Designing a minibinder for a Clostridium senegalense YokE-like PH domain

The binder covers a patch of beta strands and neighbouring loops on the YokE-like PH domain-containing protein of Clostridium senegalense. This surface mixes small residues, larger hydrophobic side chains and charged groups.

Target sequence: MASKDILINLAKDDFEKDEEIISIVSGALEKHINGKNTVRAGLVIATNKKIRFISKRFLKIYKDIIEYNVIEDVEVSEEKLGYRIFLKGKIQSFVIEFGECEDINKFISYINNKK

Starting binder, 68 residues: NYEKKMIKKAEKYIDELKDKLPKDYTLDEVKEVAEIVIKKFPSLFKKKSKAASYFMVLKIIDNVLEKQ

The predicted pose of the binder on its target:
């Protein structure tokens, strides 16, 4: 399987000076696009600067940014299919499905501190 | 190796599906296909959590859809 290391390195190409990774969730990010709630499997990377999403579909690379200041609330539930993480935003919300994380509490608490 | 061969078989199966998924699929659209693929190719997923299995099958589906 295409490793997390490949995706992490691709995300780092866009990192700002002094930007560092705090926590990573692998899963499927659901977002609203053109009247549909699309989902893409990839990595949701919380850095000290922002949340970055990266996905690679064959040769095509998808990148998204979620700024901490647009997040109003974070909800997490542990389900049979993994973590479901709801990032409630002022204008747009994001859902991570099938989430796996080494330390989910670190991921959630960091976002809560930065929002 | 055997895993690579099984991945190629799964890709061929997905590519031959009658009702193709759009590239911008939703969770509801992909979930049923993902479950069918997991059941049809159990050797690819037998040592994985449910979350890891869904992640892997979505990556396989993504590779097929993006090649088209």

All structures and outcomes here are computed predictions, and none comes from an experiment. Each variant mutates the best binder so far, called the baseline, and is compared with it. Residues belong to the binder unless assigned to the target.

1. Problem: Is the predicted effect of A51G with N63Q on affinity enhancing, neutral or detrimental? Solution: Strongly detrimental. In helix 3, Ala51 rests against target Phe98 and Glu100, while Asn63 hydrogen-bonds to the backbone of target Phe58. The variant cannot be placed reliably, so its contacts are unknown. Glycine may loosen the helix, or glutamine may overreach the hydrogen bond.

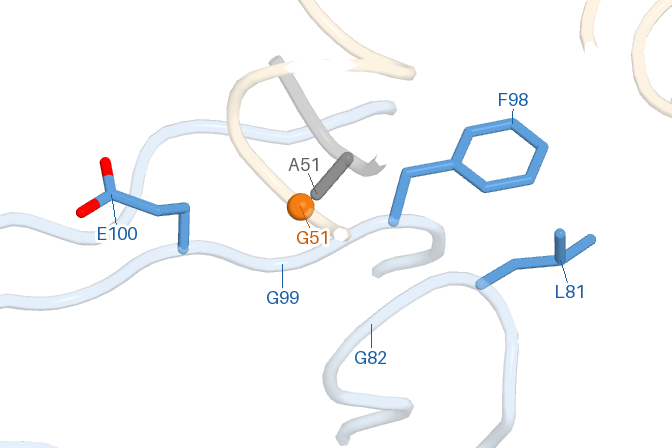
A51G is shown with the old side chain gray, the new residue orange, and target residues, including Phe98 and Glu100, blue. Only one of the repeated predictions is pictured each time, with dashes for its possible hydrogen bonds; the text follows the consensus of the predictions, so the two can differ.

2. Problem: How do K50R and L65V alter predicted recognition of the target? Solution: Recognition worsens greatly. Lys50 lies against target Leu81, and Leu65 grazes target Arg57. No dependable binding arrangement emerges for the variant. Arginine's broader tip might fit poorly, or valine might destabilise helix 3.

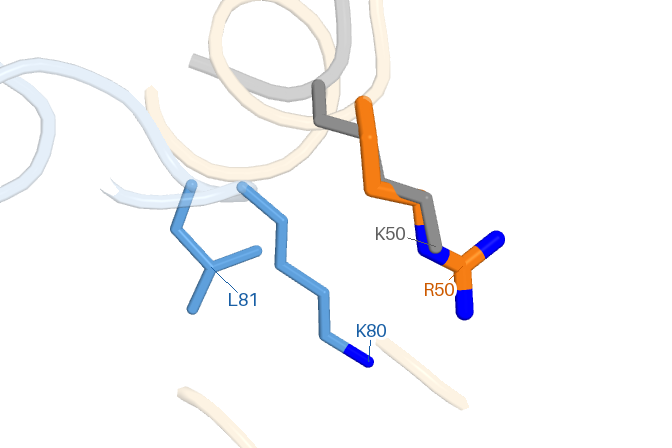
K50R appears beside target Lys80 and Leu81.

3. Problem: Does K23H weaken predicted binding? Solution: No, binding looks unaffected, and the baseline stays. Both lysine and histidine at this loop position hydrogen-bond to target Arg57 through their backbone, which probably explains the tolerance.

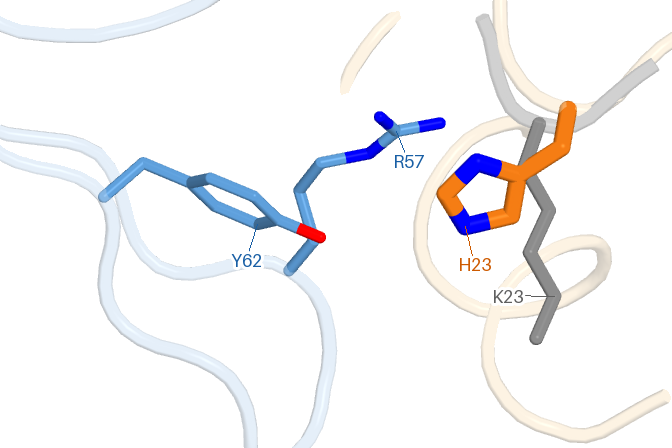
K23H appears with target Arg57 and Tyr62.

4. Problem: How would you classify the effect of F55N on modelled affinity? Solution: Severely detrimental. Phe55 in helix 3 covers target Ser26, Gly27, Ala41 and Gly42, small residues that leave room for a flat ring. The variant has no trustworthy placement, plausibly because small, polar asparagine cannot cover this patch.

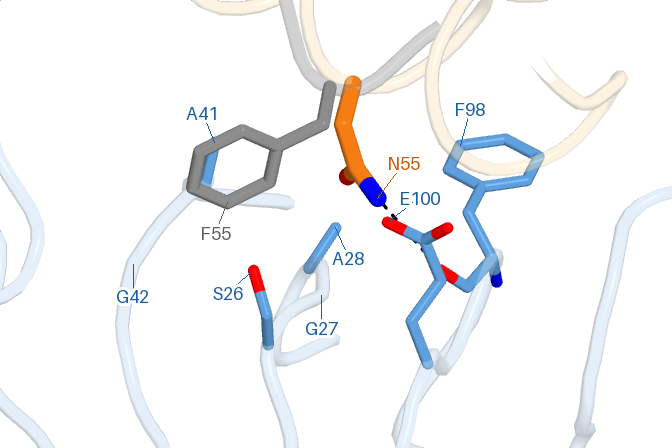
F55N appears with target Ser26, Gly27, Ala41 and Gly42.

5. Problem: What do Y25Q and A51N do to predicted recognition? Solution: It becomes much worse. Loop residue Tyr25 leans on target Val39, and their backbones share a hydrogen bond. The variant's position is uncertain. Losing the ring could cost packing, and Asn51 could crowd target Phe98 and Glu100.

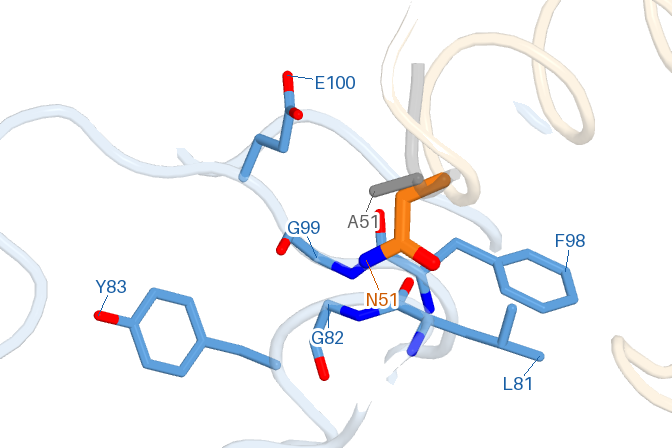
A51N, overlaid on the baseline pose, appears with target Phe98 and Glu100.

6. Problem: Are L27E and L65I expected to weaken binding? Solution: Yes, greatly. Leu27 in helix 2 nestles against target Glu97 and Phe98, where glutamate would probably sacrifice hydrophobic contact and meet a like charge. With no reliable complex to inspect, a contribution from Ile65 remains possible.

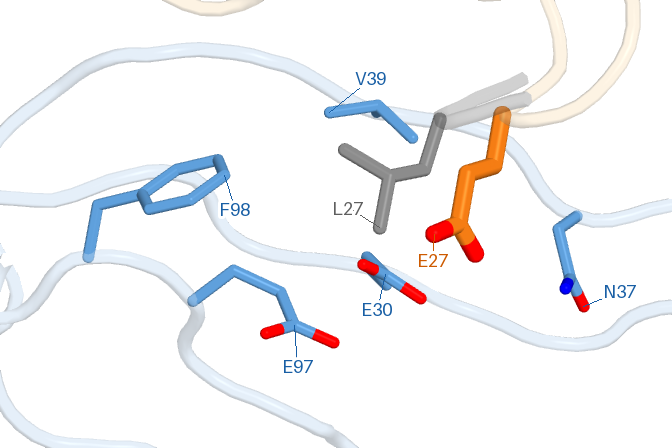
L27E appears with target Glu30, Val39, Glu97 and Phe98.

7. Problem: Is P22G enhancing, neutral or detrimental for computed affinity? Solution: Highly detrimental. Pro22 only brushes target Lys36, too little to explain why the variant finds no convincing fit. Proline may stiffen its loop in a way flexible glycine cannot.

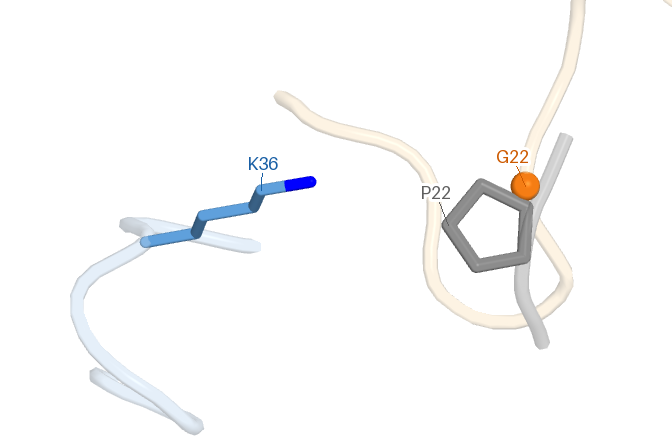
P22G appears near target Lys36.

8. Problem: How does L58A alter predicted recognition? Solution: Recognition improves, and this becomes the baseline. Leu58 in helix 3 presses on target Ala41, whereas Ala58 just skims target Ala28 and Ala41. Elsewhere, Leu27 gains packing and a backbone hydrogen bond with target Glu30, and the Tyr25 backbone switches its bond from target Val39 to Asn37. Lys23 loses its bond to target Arg57, and Asp24 its salt bridge to target Lys36. The smaller side chain seems to let the binder settle differently.

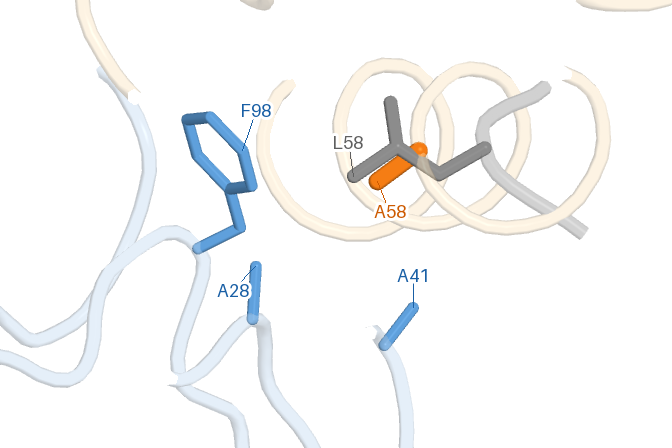
L58A appears with target Ala28, Ala41 and Phe98.

9. Problem: Do K59Q and I60M weaken modelled binding? Solution: No, they strengthen it, and both are kept. In helix 3, Lys59 scarcely reaches target Ala41, and Ile60 has no lasting contact. Gln59 sits against target Met1 and Ala41, and Met60 also meets that methionine. Neutral glutamine and flexible methionine may suit this nonpolar spot, though their contributions cannot be separated.

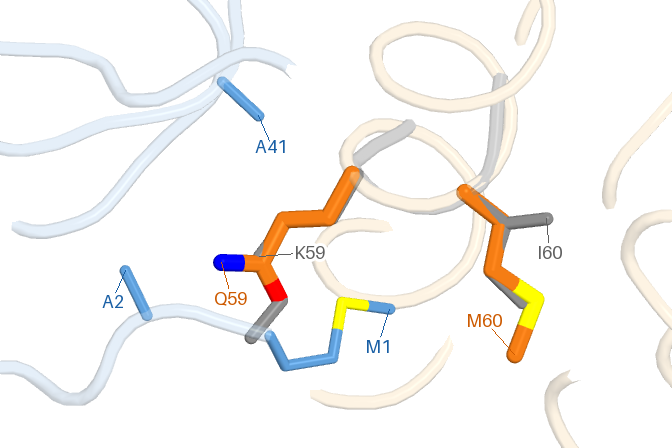
K59Q and I60M appear with target Met1, Ala2 and Ala41.

10. Problem: How would you classify D24N with A51I for predicted affinity? Solution: Strongly detrimental. Asp24 makes only glancing contact with target Asn37, while Ala51 sits against target Phe98 and Glu100. The variant cannot be positioned with confidence. Isoleucine may be too bulky, but the loop mutation could also matter.

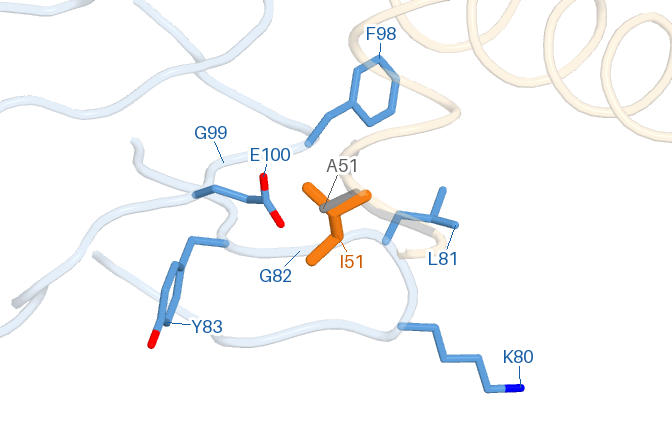
A51I, overlaid on the baseline pose, appears with target Leu81, Phe98 and Glu100.

11. Problem: How do F55T and L65I change computed recognition? Solution: It worsens. Thr55 retains only target Gly27 from the patch that Phe55 covers, while Ile65 grazes target Arg57 as leucine does. Gln59 gains a hydrogen bond to the backbone of target Lys56, but the lost ring probably outweighs it.

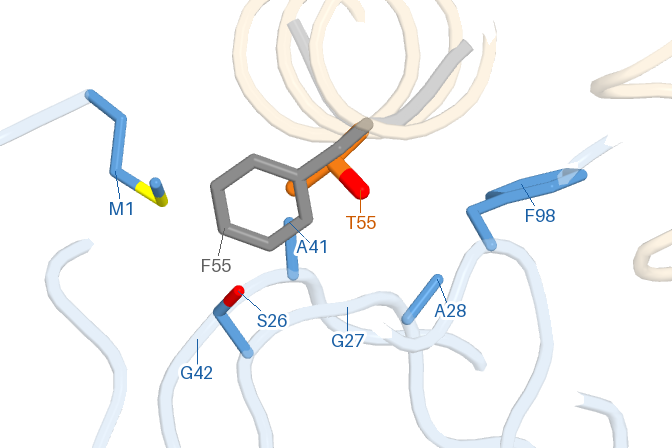
F55T appears with target Ser26, Gly27, Ala41 and Gly42.

12. Problem: Do E32K and K46A weaken predicted binding? Solution: No, it looks much the same, and neither is kept. Position 32 in helix 2 and loop position 46 make no persistent target contact before or after. Tyr25 loses a hydrogen bond to the backbone of target Val39, apparently at little cost.

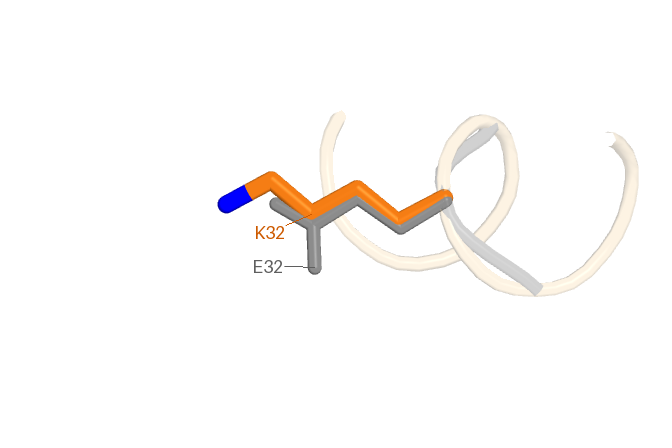
E32K is shown with no target residue close enough to draw.

13. Problem: Are D62K and E66M together enhancing, neutral or detrimental for modelled affinity? Solution: Severely detrimental. In helix 3, Asp62 and Glu66 both form salt bridges with target Arg57. Asp62 also hydrogen-bonds to the backbone of target Ala41, and Glu66 to target Tyr62. The variant lacks a credible bound position, plausibly because lysine repels the arginine and methionine cannot replace the polar bonds.

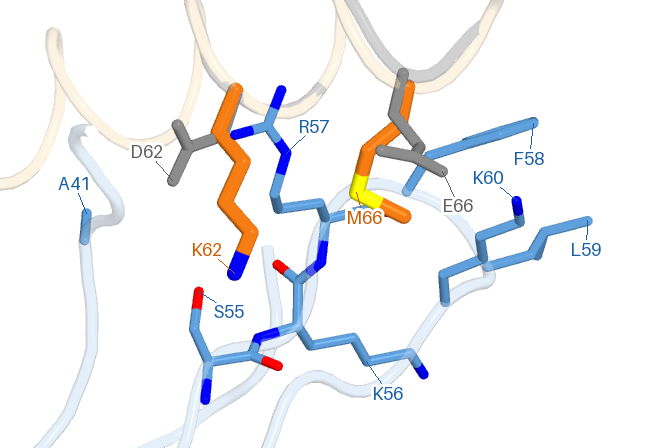
D62K and E66M, overlaid on the baseline pose, appear with target Ala41, Arg57 and Lys60.

14. Problem: How does D24F affect predicted recognition? Solution: Recognition worsens. Asp24 lightly touches target Asn37, and Phe24 finds no steady partner. So small a contact change explains little, though an exposed ring may suit this loop poorly.

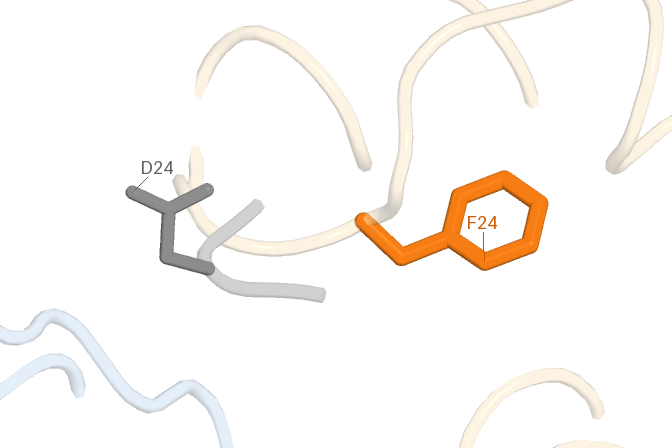
D24F is shown with the old binder overlaid on the new pose and no target residue nearby.

15. Problem: Do K20L and E32K weaken computed binding? Solution: No, they strengthen it, and both join the baseline. Neither position 20 in helix 1 nor position 32 steadily touches the target before or after, so contacts do not explain the gain. The neutral result with E32K in variant 12 hints at a role for Leu20, without isolating it.

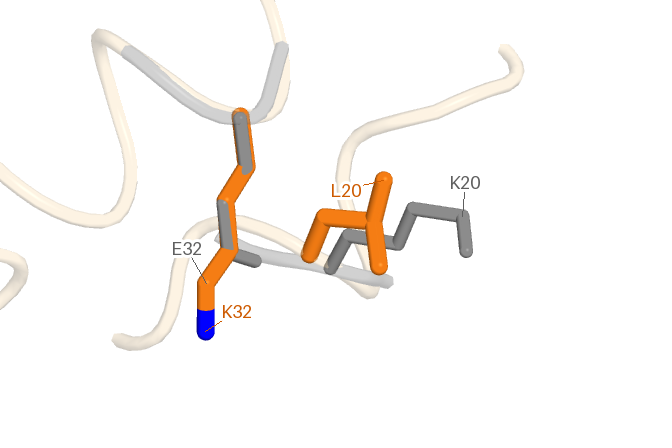
K20L and E32K are shown with no target residue in drawing range.

16. Problem: How would you classify Y25F with M56R for predicted affinity? Solution: Detrimental. Phe25 still leans on target Val39 but lacks the backbone bond to target Asn37, and Arg56 gives up a faint contact with target Met1. Asp62 gains packing against target Arg40, but Phe55, Met60 and Glu66 lose interactions with target Ser26, Met1 and Tyr62, respectively. Either mutation might shift the binder's seating.

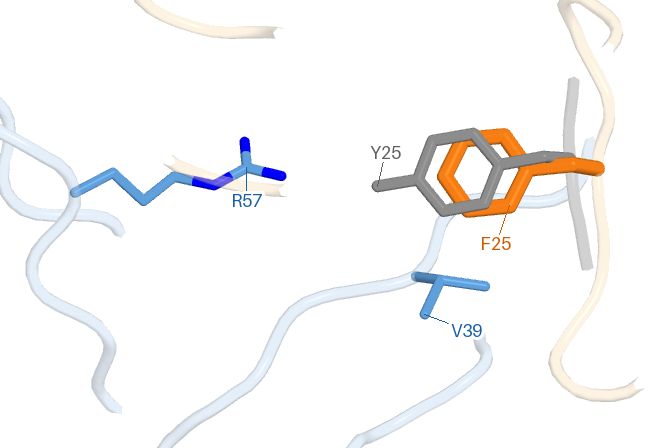
Y25F appears with target Val39 and Arg57.

17. Problem: How do Y25D and L27M alter modelled recognition? Solution: It worsens sharply. Leu27 lies among target Ala28, Glu30, Val39, Val95, Glu97 and Phe98, whereas Met27 holds no stable contact. Asp25 meets target Arg57 and Phe58 instead of Asn37 and Val39. Phe55 and Met60 lose some packing, and Glu66 its salt bridge, suggesting that the disruption spreads across the interface.

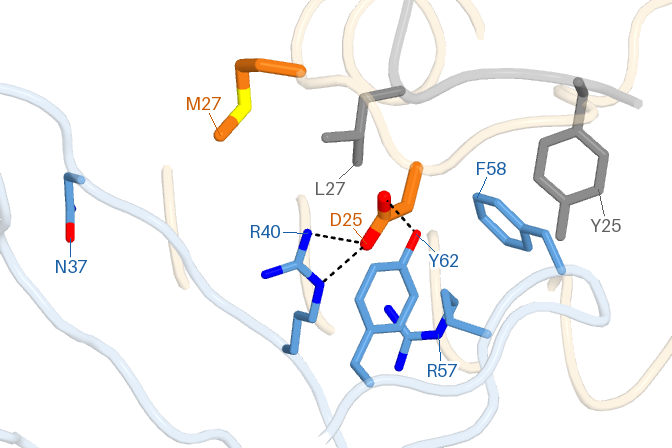
Y25D and L27M appear with target Asn37, Arg57 and Phe58, the old binder overlaid on the new pose.

18. Problem: Do K4E and E35K weaken predicted binding? Solution: No, binding looks unaffected, and the baseline stands. These charge reversals in helices 1 and 2 are probably tolerated because neither the old nor the new residues steadily engage the target.

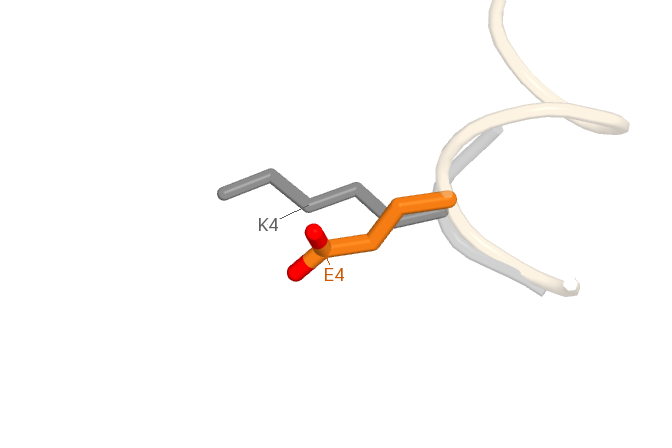
K4E is shown with no target residue near enough to include.

The best design is variant 15, which carries K20L, E32K, L58A, K59Q and I60M. It is predicted to bind far better than the starting binder, and its interface is modelled with confidence.

Final sequence: NYEKKMIKKAEKYIDELKDLLPKDYTLDEVKKVAEIVIKKFPSLFKKKSKAASYFMVAQMIDNVLEKQ

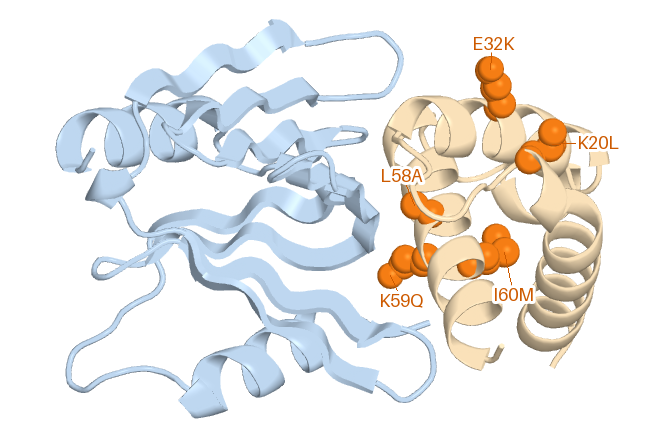
The final complex shows the target in pale blue and the binder in pale orange, with side chains that differ from the start as orange spheres.

The predictions favor a hydrophobic centre, with an aromatic ring at position 55 over target Gly27 and its small neighbours, leucine at 27 beside target Phe98, and tyrosine at 25 on target Val39. Of these, only Phe55 is tested alone. Val30, Lys31, Ala51 and Tyr54 also surround target Phe98. Further along helix 3, the favored pattern is a small residue at 58, glutamine and methionine at 59 and 60 near target Met1, and acids at 62 and 66 facing target Arg57.

The predictions argue against small polar residues at 55, glycine at 22 and phenylalanine at 24. On the less direct evidence of paired mutations, they also discourage replacing Tyr25, Leu27 or Ala51, or removing the acids at 62 and 66.